# Side-chain changes in a minibinder against RbcX

The target is the RuBisCO chaperone RbcX from Cyanophyceae.

Target sequence: MNSKRVAQETAKVLQDYLTYQAVRTILDQLSETNPTQALWLRQFSQQHSLQNSEAYLEALMAERKDLVMRIMTVREDLAERVLDFLPEMVRSGMEESNLYYRCQILERLTQTPPEDQENQESDDSNATE

Starting binder: SKSFPERVLDQADEAYRNSPNPIAGYLRFFIALIELLLRLLSRNPGEPDAEAFMARARKNLAGEEAKLAEAEQ

Here is the predicted structure of the unmutated complex.
């Protein structure tokens, strides 16, 4: 398999994954603020696979453009965090424990606990950090 | 503006240009990217979507590791 093609496929898997994480973030937020919409989005996500994020977002755009915009905003923040960490990981020579620790930090930065929303840098503290 | 996959490929091209073995540098970048993805996914064990993402990532990893071994001979 051509290395450039595999690289493009891997970048797409990562984008699909970041979209999936963005949807989970929005679901967590909606579960706190509007449970009826959270239920709707869960059912939508059961009918449309996040393994193809472009198709998922295209289908969602037809019904809920507001949710698509929220998802894309969260995904871009996650993407910037990934792009900030990636060059250092390559340069540091992938020691197993270092890679594990950096991934754990990145995941912690991208998660929103139910009581501690990252929108607008809320200061409500939570022990999950 | 550039899409996320395009931005990732731009970083891969930088790794290619900045490595004394450019092909190995490019491959090391993508192995690191795939390993990052697998590490992030390992935090959601048993979840069907996460398992599907891991299967896609592992398929790409095995191919690139073989190419890196050949490039470094």
């Amino acid at each position: 398999m051509n290395s450039k093609r595999v690289a493009q496929e891997t970048a797409k898997v990562l984008q699909d994954y970041l979209t999936y994480q963005a949807v989970r973030t929005i679901l967590d937020q909606l579960s706190e603020t509007n449970p009826t919409q959270a239920l709707w989005l869960r059912q939508f996500s059961q009918q449309h696979s996040l393994q193809n994020s472009e198709a998922y977002l295209e289908a969602l755009m037809a019904e809920r453009k507001d949710l698509v915009m929220r998802i894309m905003t969260v995904r871009e923040d996650l993407a910037e965090r990934v792009l900030d960490f990636l060059p250092e990981m390559v340069r540091s020579g992938m020691e197993e424990s270092n890679l594990y620790y950096r991934c754990q930090i990145l995941e912690r930065l991208t998660q929103t606990p139910p009581e501690d929303q990252e929108n607008q840098e809320s200061d409500d503290s939570n022990a999950t950090e | 503006s550039k899409s996320f996959p395009e931005r990732v490929l731009d970083q891969a091209d930088e790794a290619y240009r900045n490595s004394p073995n450019p092909i190995a540098g490019y491959l090391r970048f993508f192995i690191a990217l795939i390993e990052l993805l697998l590490r992030l996914l390992s935090r959601n064990p048993g979840e069907p979507d996460a398992e599907a993402f891991m299967a896609r990532a592992r398929k790409n990893l095995a191919g690139e590791e073989a190419k890196l071994a050949e490039a470094e001979q």

All structures and effects on binding described here come from computational prediction, not from laboratory measurement.

## Step 1: p.Phe29Trp and p.Ala32Leu

What does enlarging these residues on binder helix 2 do?

It is predicted to be strongly deleterious. In the starting design, Phe29 rests on target Leu86 and Val90, and Ala32 on target Met94. Extra bulk may crowd this hydrophobic surface, but the variant cannot be placed reliably. The start remains the working design.

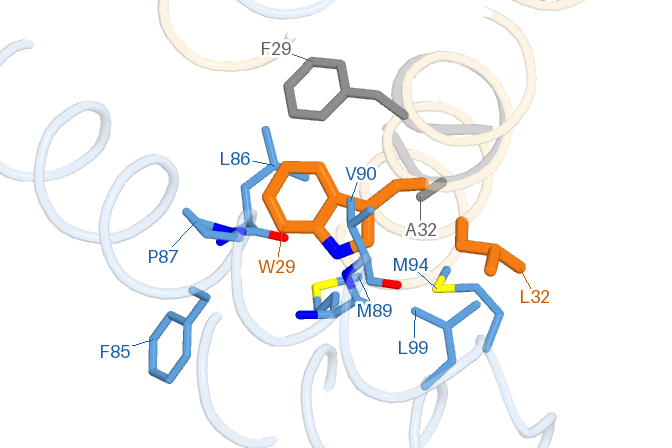
p.Phe29Trp and p.Ala32Leu are overlaid on the earlier pose, with old side chains gray, new ones orange, and target residues, including Leu86, Val90 and Met94, blue. Each close-up shows one of several predicted models, with close polar atoms joined by dashes; the text goes by what most predictions agree on, which may be fewer bonds.

## Step 2: p.Leu37Val and p.Arg56Phe

How does a shorter side chain on helix 2 combine with an aromatic ring on helix 3?

The pair is predicted to destabilize the complex greatly. The binder shifts, and residue 37 moves from target Val13 and Tyr17 to Thr10 and Leu14. Phe56 only grazes target Glu9 and cannot reproduce the arginine's salt bridge to Asp16 or hydrogen bonds to Gln51. Either loss could contribute.

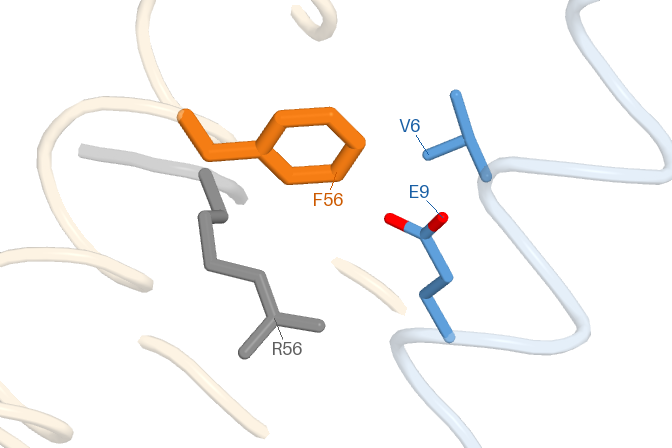
p.Arg56Phe appears near target Val6 and Glu9, with the old binder overlaid on the new pose.

## Step 3: p.Phe29Ile and p.Leu40Trp

What if helix 2 loses one ring and gains another?

The exchange is predicted to be strongly deleterious, and no dependable pose emerges. Isoleucine may cover target Leu86 and Val90 less well, while tryptophan may overfill Leu40's place against target Tyr17, Cys103 and Leu106.

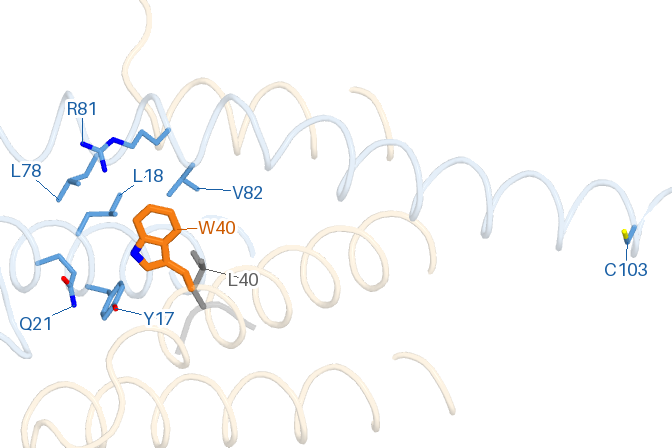
p.Leu40Trp is shown with target Tyr17, Leu18 and Cys103.

## Step 4: p.Phe29Trp and p.Arg43Pro

How does Trp29 fare alongside a proline late in helix 2?

Severe destabilization is predicted, with the binder's position unresolved. Proline cannot keep Arg43's salt bridge to target Glu107 and tends to disrupt helices, so the tryptophan need not be responsible.

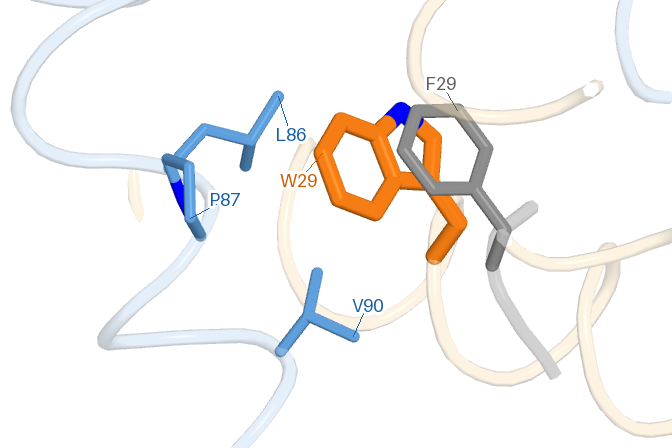
p.Phe29Trp is shown with target Leu86, Pro87 and Val90.

## Step 5: p.Gln11Ile and p.Phe29Tyr

What follows from removing an amide on helix 1 and adding a hydroxyl on helix 2?

The combination is predicted to be deleterious. Gln11 hydrogen-bonds to the backbone of target Leu83 and lies against Pro87, whereas an isoleucine side chain cannot hydrogen-bond. The binder shifts, and neither Ile11 nor Tyr29 stays in consistent contact with the target.

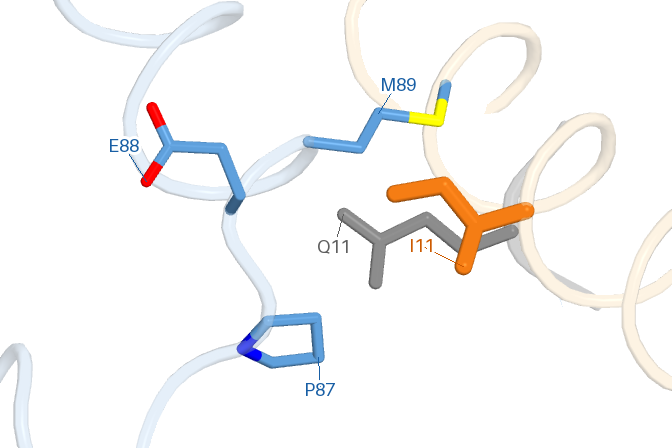
p.Gln11Ile appears near target Pro87, Glu88 and Met89, with the old binder overlaid on the new pose.

## Step 6: p.Leu40Arg and p.Phe53His

What happens when hydrophobic residues on helices 2 and 3 become polar?

Here the predicted effect is strongly deleterious. Arginine brings charge to Leu40's largely nonpolar site, and histidine replaces a ring lying against target Asp16, Tyr17, Tyr20 and Gln51. Burying that charge could be costly, though the model is too uncertain to show it.

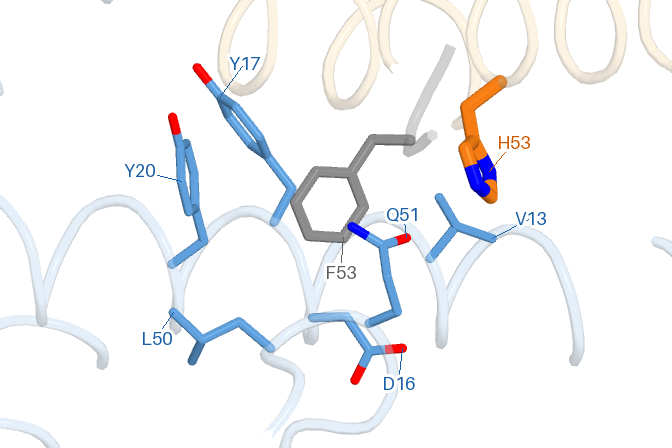
p.Phe53His is overlaid on the earlier pose beside target Asp16, Tyr17, Tyr20 and Gln51.

## Step 7: p.Val8Tyr and p.Ala32Trp

How do large aromatics compare with small residues on helices 1 and 2?

They are predicted to destabilize the complex severely, leaving no credible pose. Val8 already reaches target Ala11, as Ala32 does Met94, so the rings may hold the helices apart.

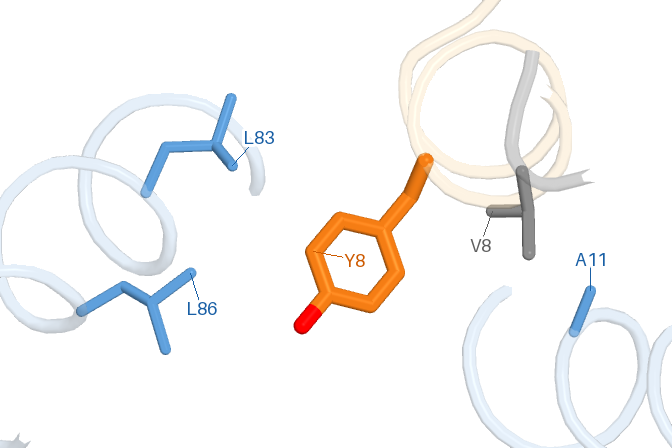
p.Val8Tyr is shown with target Ala11, Leu83 and Leu86.

## Step 8: p.Phe29Ile and p.Ala52Arg

What does Ile29 do when paired with an arginine on helix 3?

This pairing is predicted to be strongly deleterious. It removes the ring facing target Leu86 and Val90 and puts a long, charged residue where alanine meets target Gln51. The new contacts are uncertain, but repeated setbacks with different partners suggest that Phe29 matters.

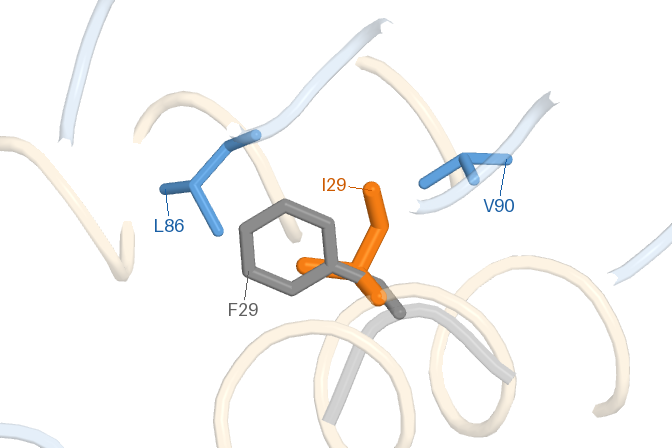
p.Phe29Ile is shown with target Leu86 and Val90.

## Step 9: p.Leu9Tyr and p.Arg56Asn

What comes of a ring on helix 1 and a short amide on helix 3?

The prediction is a large destabilization, without a trustworthy pose. Tyrosine may be too bulky where Leu9 meets target Ala7, and asparagine lacks the charge for Arg56's salt bridge to target Asp16.

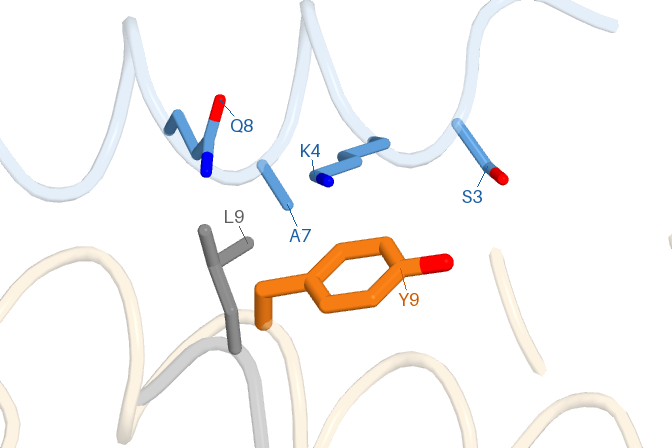
p.Leu9Tyr is shown with target Lys4, Ala7 and Gln8.

## Step 10: p.Phe30Tyr and p.Leu33His

How do polar rings suit this stretch of helix 2?

Together they are predicted to be strongly deleterious. Phe30 lies against target Ala7, and Leu33 against Thr10, Leu14 and Leu86. The replacements may fit poorly or bury unpaired polar groups, but there is no reliable pose to check.

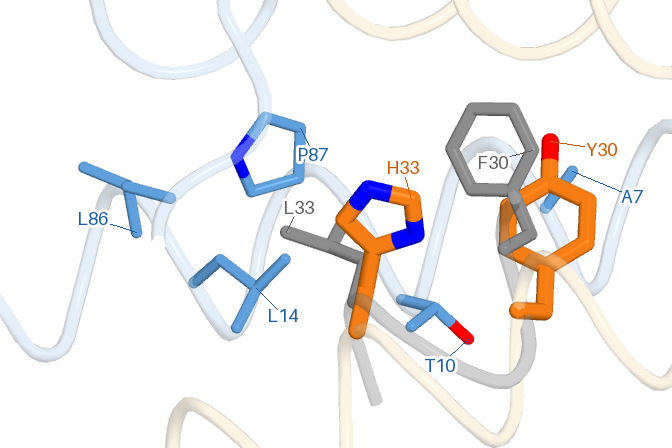
p.Phe30Tyr and p.Leu33His are shown with target Ala7, Thr10, Leu14 and Leu86.

## Step 11: p.Glu35Leu and p.Lys67Trp

What if charged residues on helices 2 and 3 become hydrophobic?

The changes are predicted to destabilize the complex greatly, and the binder's placement becomes uncertain. Glu35 only brushes target Met94 and Leu99, while Lys67 hydrogen-bonds to the backbone of target Met1. These light contacts hardly explain so large an effect.

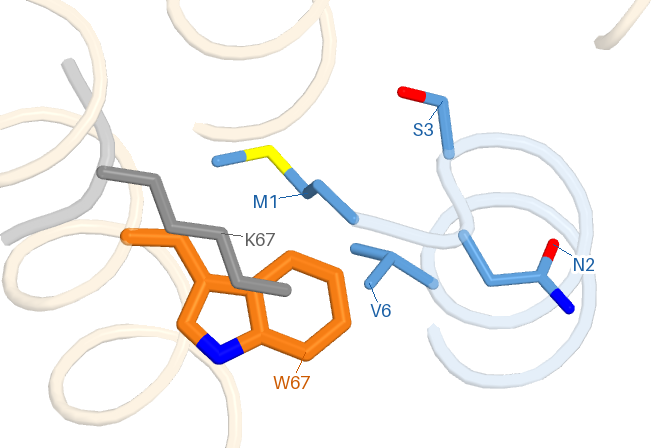
p.Lys67Trp is shown with target Met1, Asn2, Ser3 and Val6.

## Step 12: p.Glu35Arg and p.Phe53His

How does His53 fare alongside a charge reversal on helix 2?

The pair is predicted to be strongly beneficial, and both changes enter the working design. Arg35 just reaches target Met89, while His53 rests on target Val13 in place of the phenylalanine's broader site. The binder shifts, bringing Pro5, Phe30 and Ala32 against target Ala11, Ser3 and Met89, respectively, while Leu9, Tyr26 and Leu37 give up some packing.

The gain may come from this repositioning, though neither change can be credited alone. His53 also appears in step 6, which casts suspicion on Arg40 there.

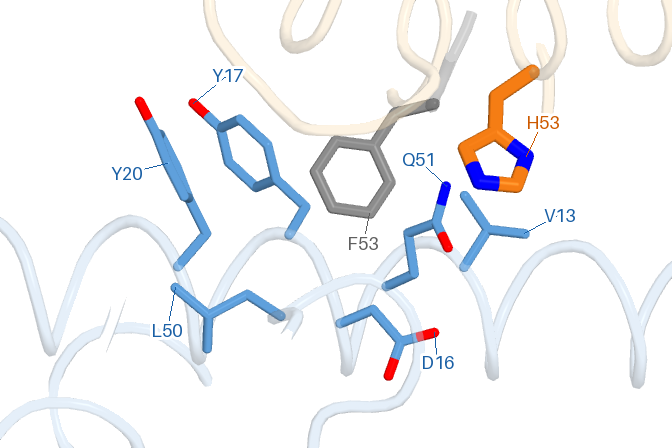
p.Phe53His is shown with target Val13, Asp16, Tyr17 and Tyr20.

## Step 13: p.Val8Leu and p.Asp49Ser

What results from a longer residue on helix 1 and a smaller one in the loop before helix 3?

The result is predicted to be deleterious relative to the new working design. Leu8 keeps target Ala11 and adds Leu83, and Ser49 preserves the hydrogen bond to target Gln51 but not the packing. Binder Leu33 also loses target Ala7 and Leu14, suggesting that local bulk may loosen the fit nearby.

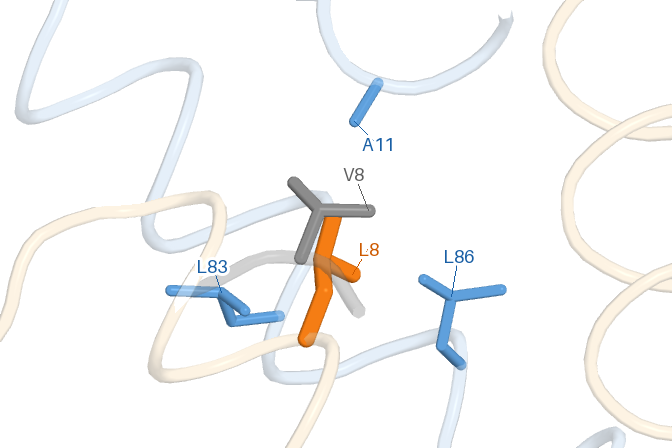
p.Val8Leu is shown with target Ala11, Leu83 and Leu86.

## Step 14: p.Leu27Val and p.Arg56Val

What effect do valines have on helices 2 and 3?

They are predicted to destabilize the complex severely, and no convincing pose remains. Leu27 only skims target Ser3, but Arg56 now forms a salt bridge with target Glu9. Losing that bridge is a plausible cause, as is valine's modest helix propensity.

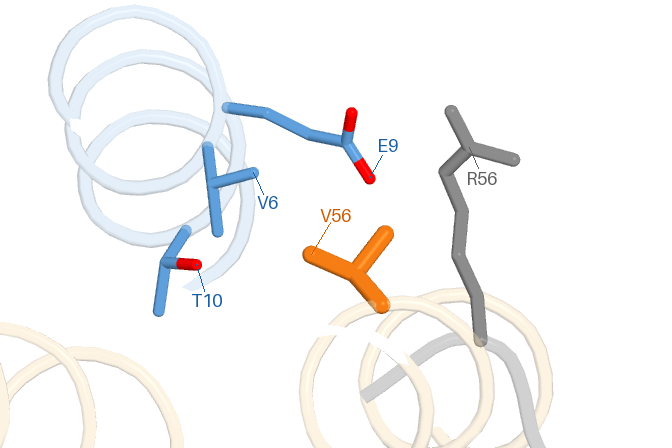
p.Arg56Val is overlaid on the earlier pose beside target Val6, Glu9 and Thr10.

## Step 15: p.Phe30Trp and p.Glu64Asp

How does a bigger ring on helix 2 combine with a shorter acid on helix 3?

The combination is predicted to be strongly deleterious. Phe30 covers target Ser3, Lys4 and Ala7, whereas Trp30 keeps only Ala7. Asp64 loses the glutamate's hydrogen bond to target Ser3, probably for lack of reach. Binder Leu33 and Arg56 lose packing too.

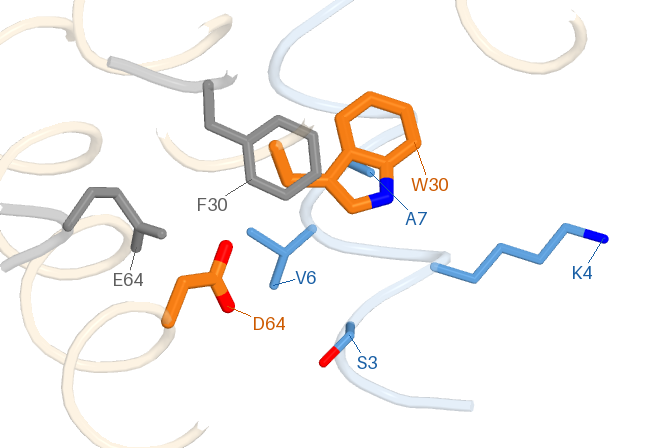
p.Phe30Trp and p.Glu64Asp are shown with target Ser3, Lys4, Val6 and Ala7.

## Step 16: p.Phe30Ile and p.Glu47Phe

What if helix 2 gives up a ring and the following loop acquires one?

This is predicted to stabilize the complex, and both changes join the working design. Ile30 retains target Ser3 and Ala7 while releasing Lys4. Phe47 forfeits the glutamate's hydrogen bond to target Gln21 but packs against Asp16 as well as Tyr17 and Tyr20.

Binder Leu9, Tyr26 and Ile34 also gain contact with target Ala7, Ser3 and Val6, respectively. The smaller residue 30 may let the helices settle together, while the new ring plausibly suits the target's tyrosines.

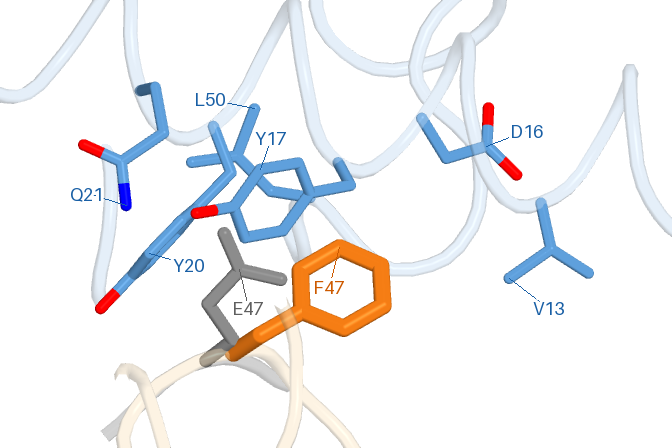
p.Glu47Phe is shown with target Asp16, Tyr17, Tyr20 and Gln21.

## Step 17: p.Pro5Glu and p.Arg7Asn

What does making helix 1 more negative do?

It is predicted to be neutral, so the working design stands. Glu5 keeps target Ala11 and trades Gln15 for packing and a hydrogen bond with Gln8. Asn7 loses the salt bridge to target Glu76 but still touches Leu83. The gains and losses may cancel.

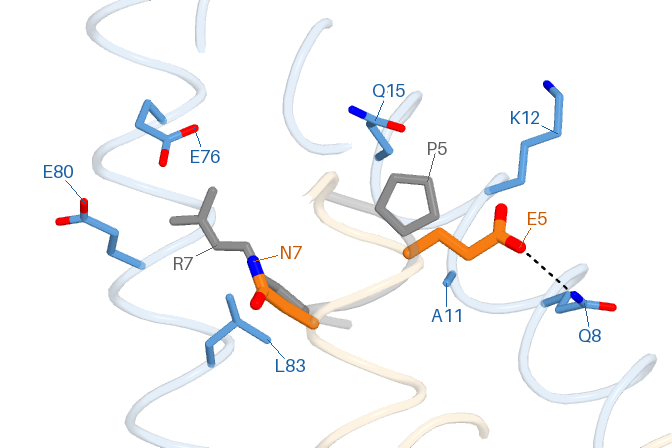
p.Pro5Glu and p.Arg7Asn are shown with target Gln8, Ala11, Glu76 and Leu83.

## Step 18: p.Leu9Gln and p.Ile34Leu

How do an amide on helix 1 and altered branching on helix 2 affect the design?

The predicted effect is neutral, and neither change is kept. Residue 9 moves from target Ala7 and Gln8 to Lys4, while Leu34 meets target Val6 and Thr10 as isoleucine does. Both positions appear to allow some variation.

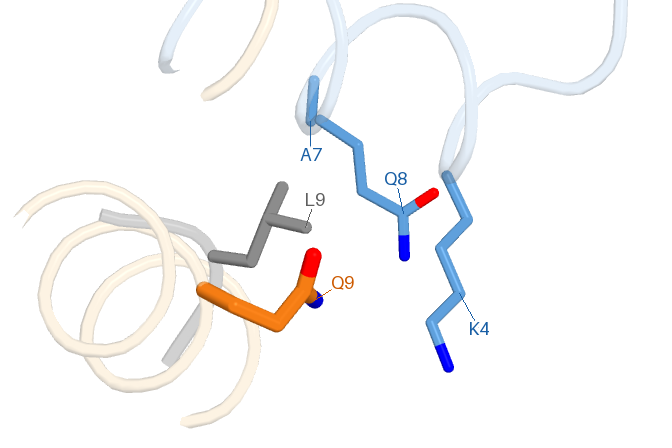
p.Leu9Gln is shown with target Lys4, Ala7 and Gln8.

## Step 19: p.Leu33Ser and p.His53Gln

What happens with a small polar residue on helix 2 and an amide on helix 3?

These changes are predicted to be neutral and are not carried forward. Gln53 preserves the contact with target Val13. Ser33 keeps target Leu86 but loses Ala7 and Thr10, and binder Leu41 leaves target Tyr17. The contacts do not explain why this costs so little.

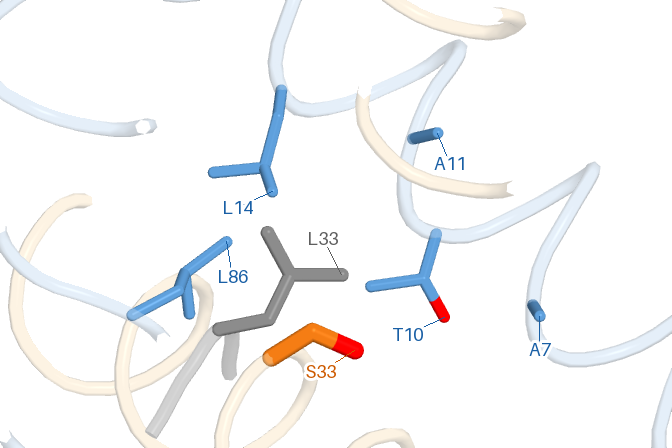
p.Leu33Ser is shown with target Ala7, Thr10 and Leu86.

## The design with p.Phe30Ile, p.Glu35Arg, p.Glu47Phe and p.Phe53His

The best design overall combines steps 12 and 16 and is predicted to form a far more stable complex than the start.

Final binder: SKSFPERVLDQADEAYRNSPNPIAGYLRFIIALIRLLLRLLSRNPGFPDAEAHMARARKNLAGEEAKLAEAEQ

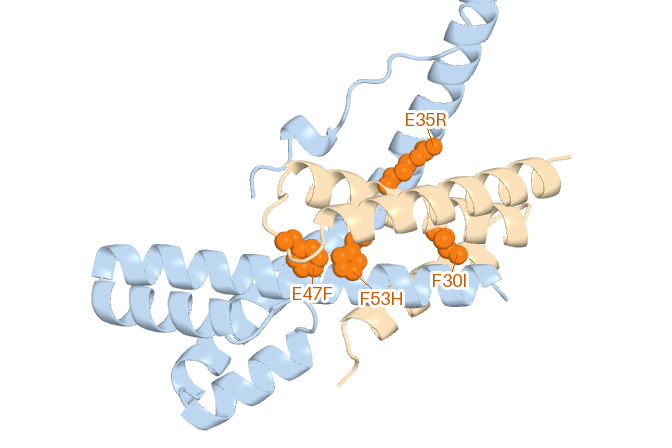
The whole complex shows the target in pale blue and the binder in pale orange, with binder Ile30, Arg35, Phe47 and His53 as orange spheres.

## What RbcX wants from a binder

The predictions favor a closely fitted hydrophobic face. Binder Phe4 sits among target Leu14, Leu18, Val82 and Leu83, Phe29 covers target Leu86 and Val90, and Leu36, Leu37 and Leu40 extend the packing from target Met89 to Tyr17. Small residues are favored at binder positions 8 and 32, as is isoleucine at 30 together with an aromatic at 47 against target Tyr17 and Tyr20.

Around this face, they favor polar binder side chains with enough reach: Gln11 to the backbone of target Leu83, Arg56 to target Glu9, and Glu64 to target Ser3. Arg35 and His53 are favored as a pair, while binder positions 5, 7, 9, 33, 34 and 53 accept some alternatives.

The predictions argue against replacing binder Phe29, Leu40 or Arg56, and against adding bulk at positions 8, 30 or 32. Because every change comes with a partner, these preferences are inferences from the pairs.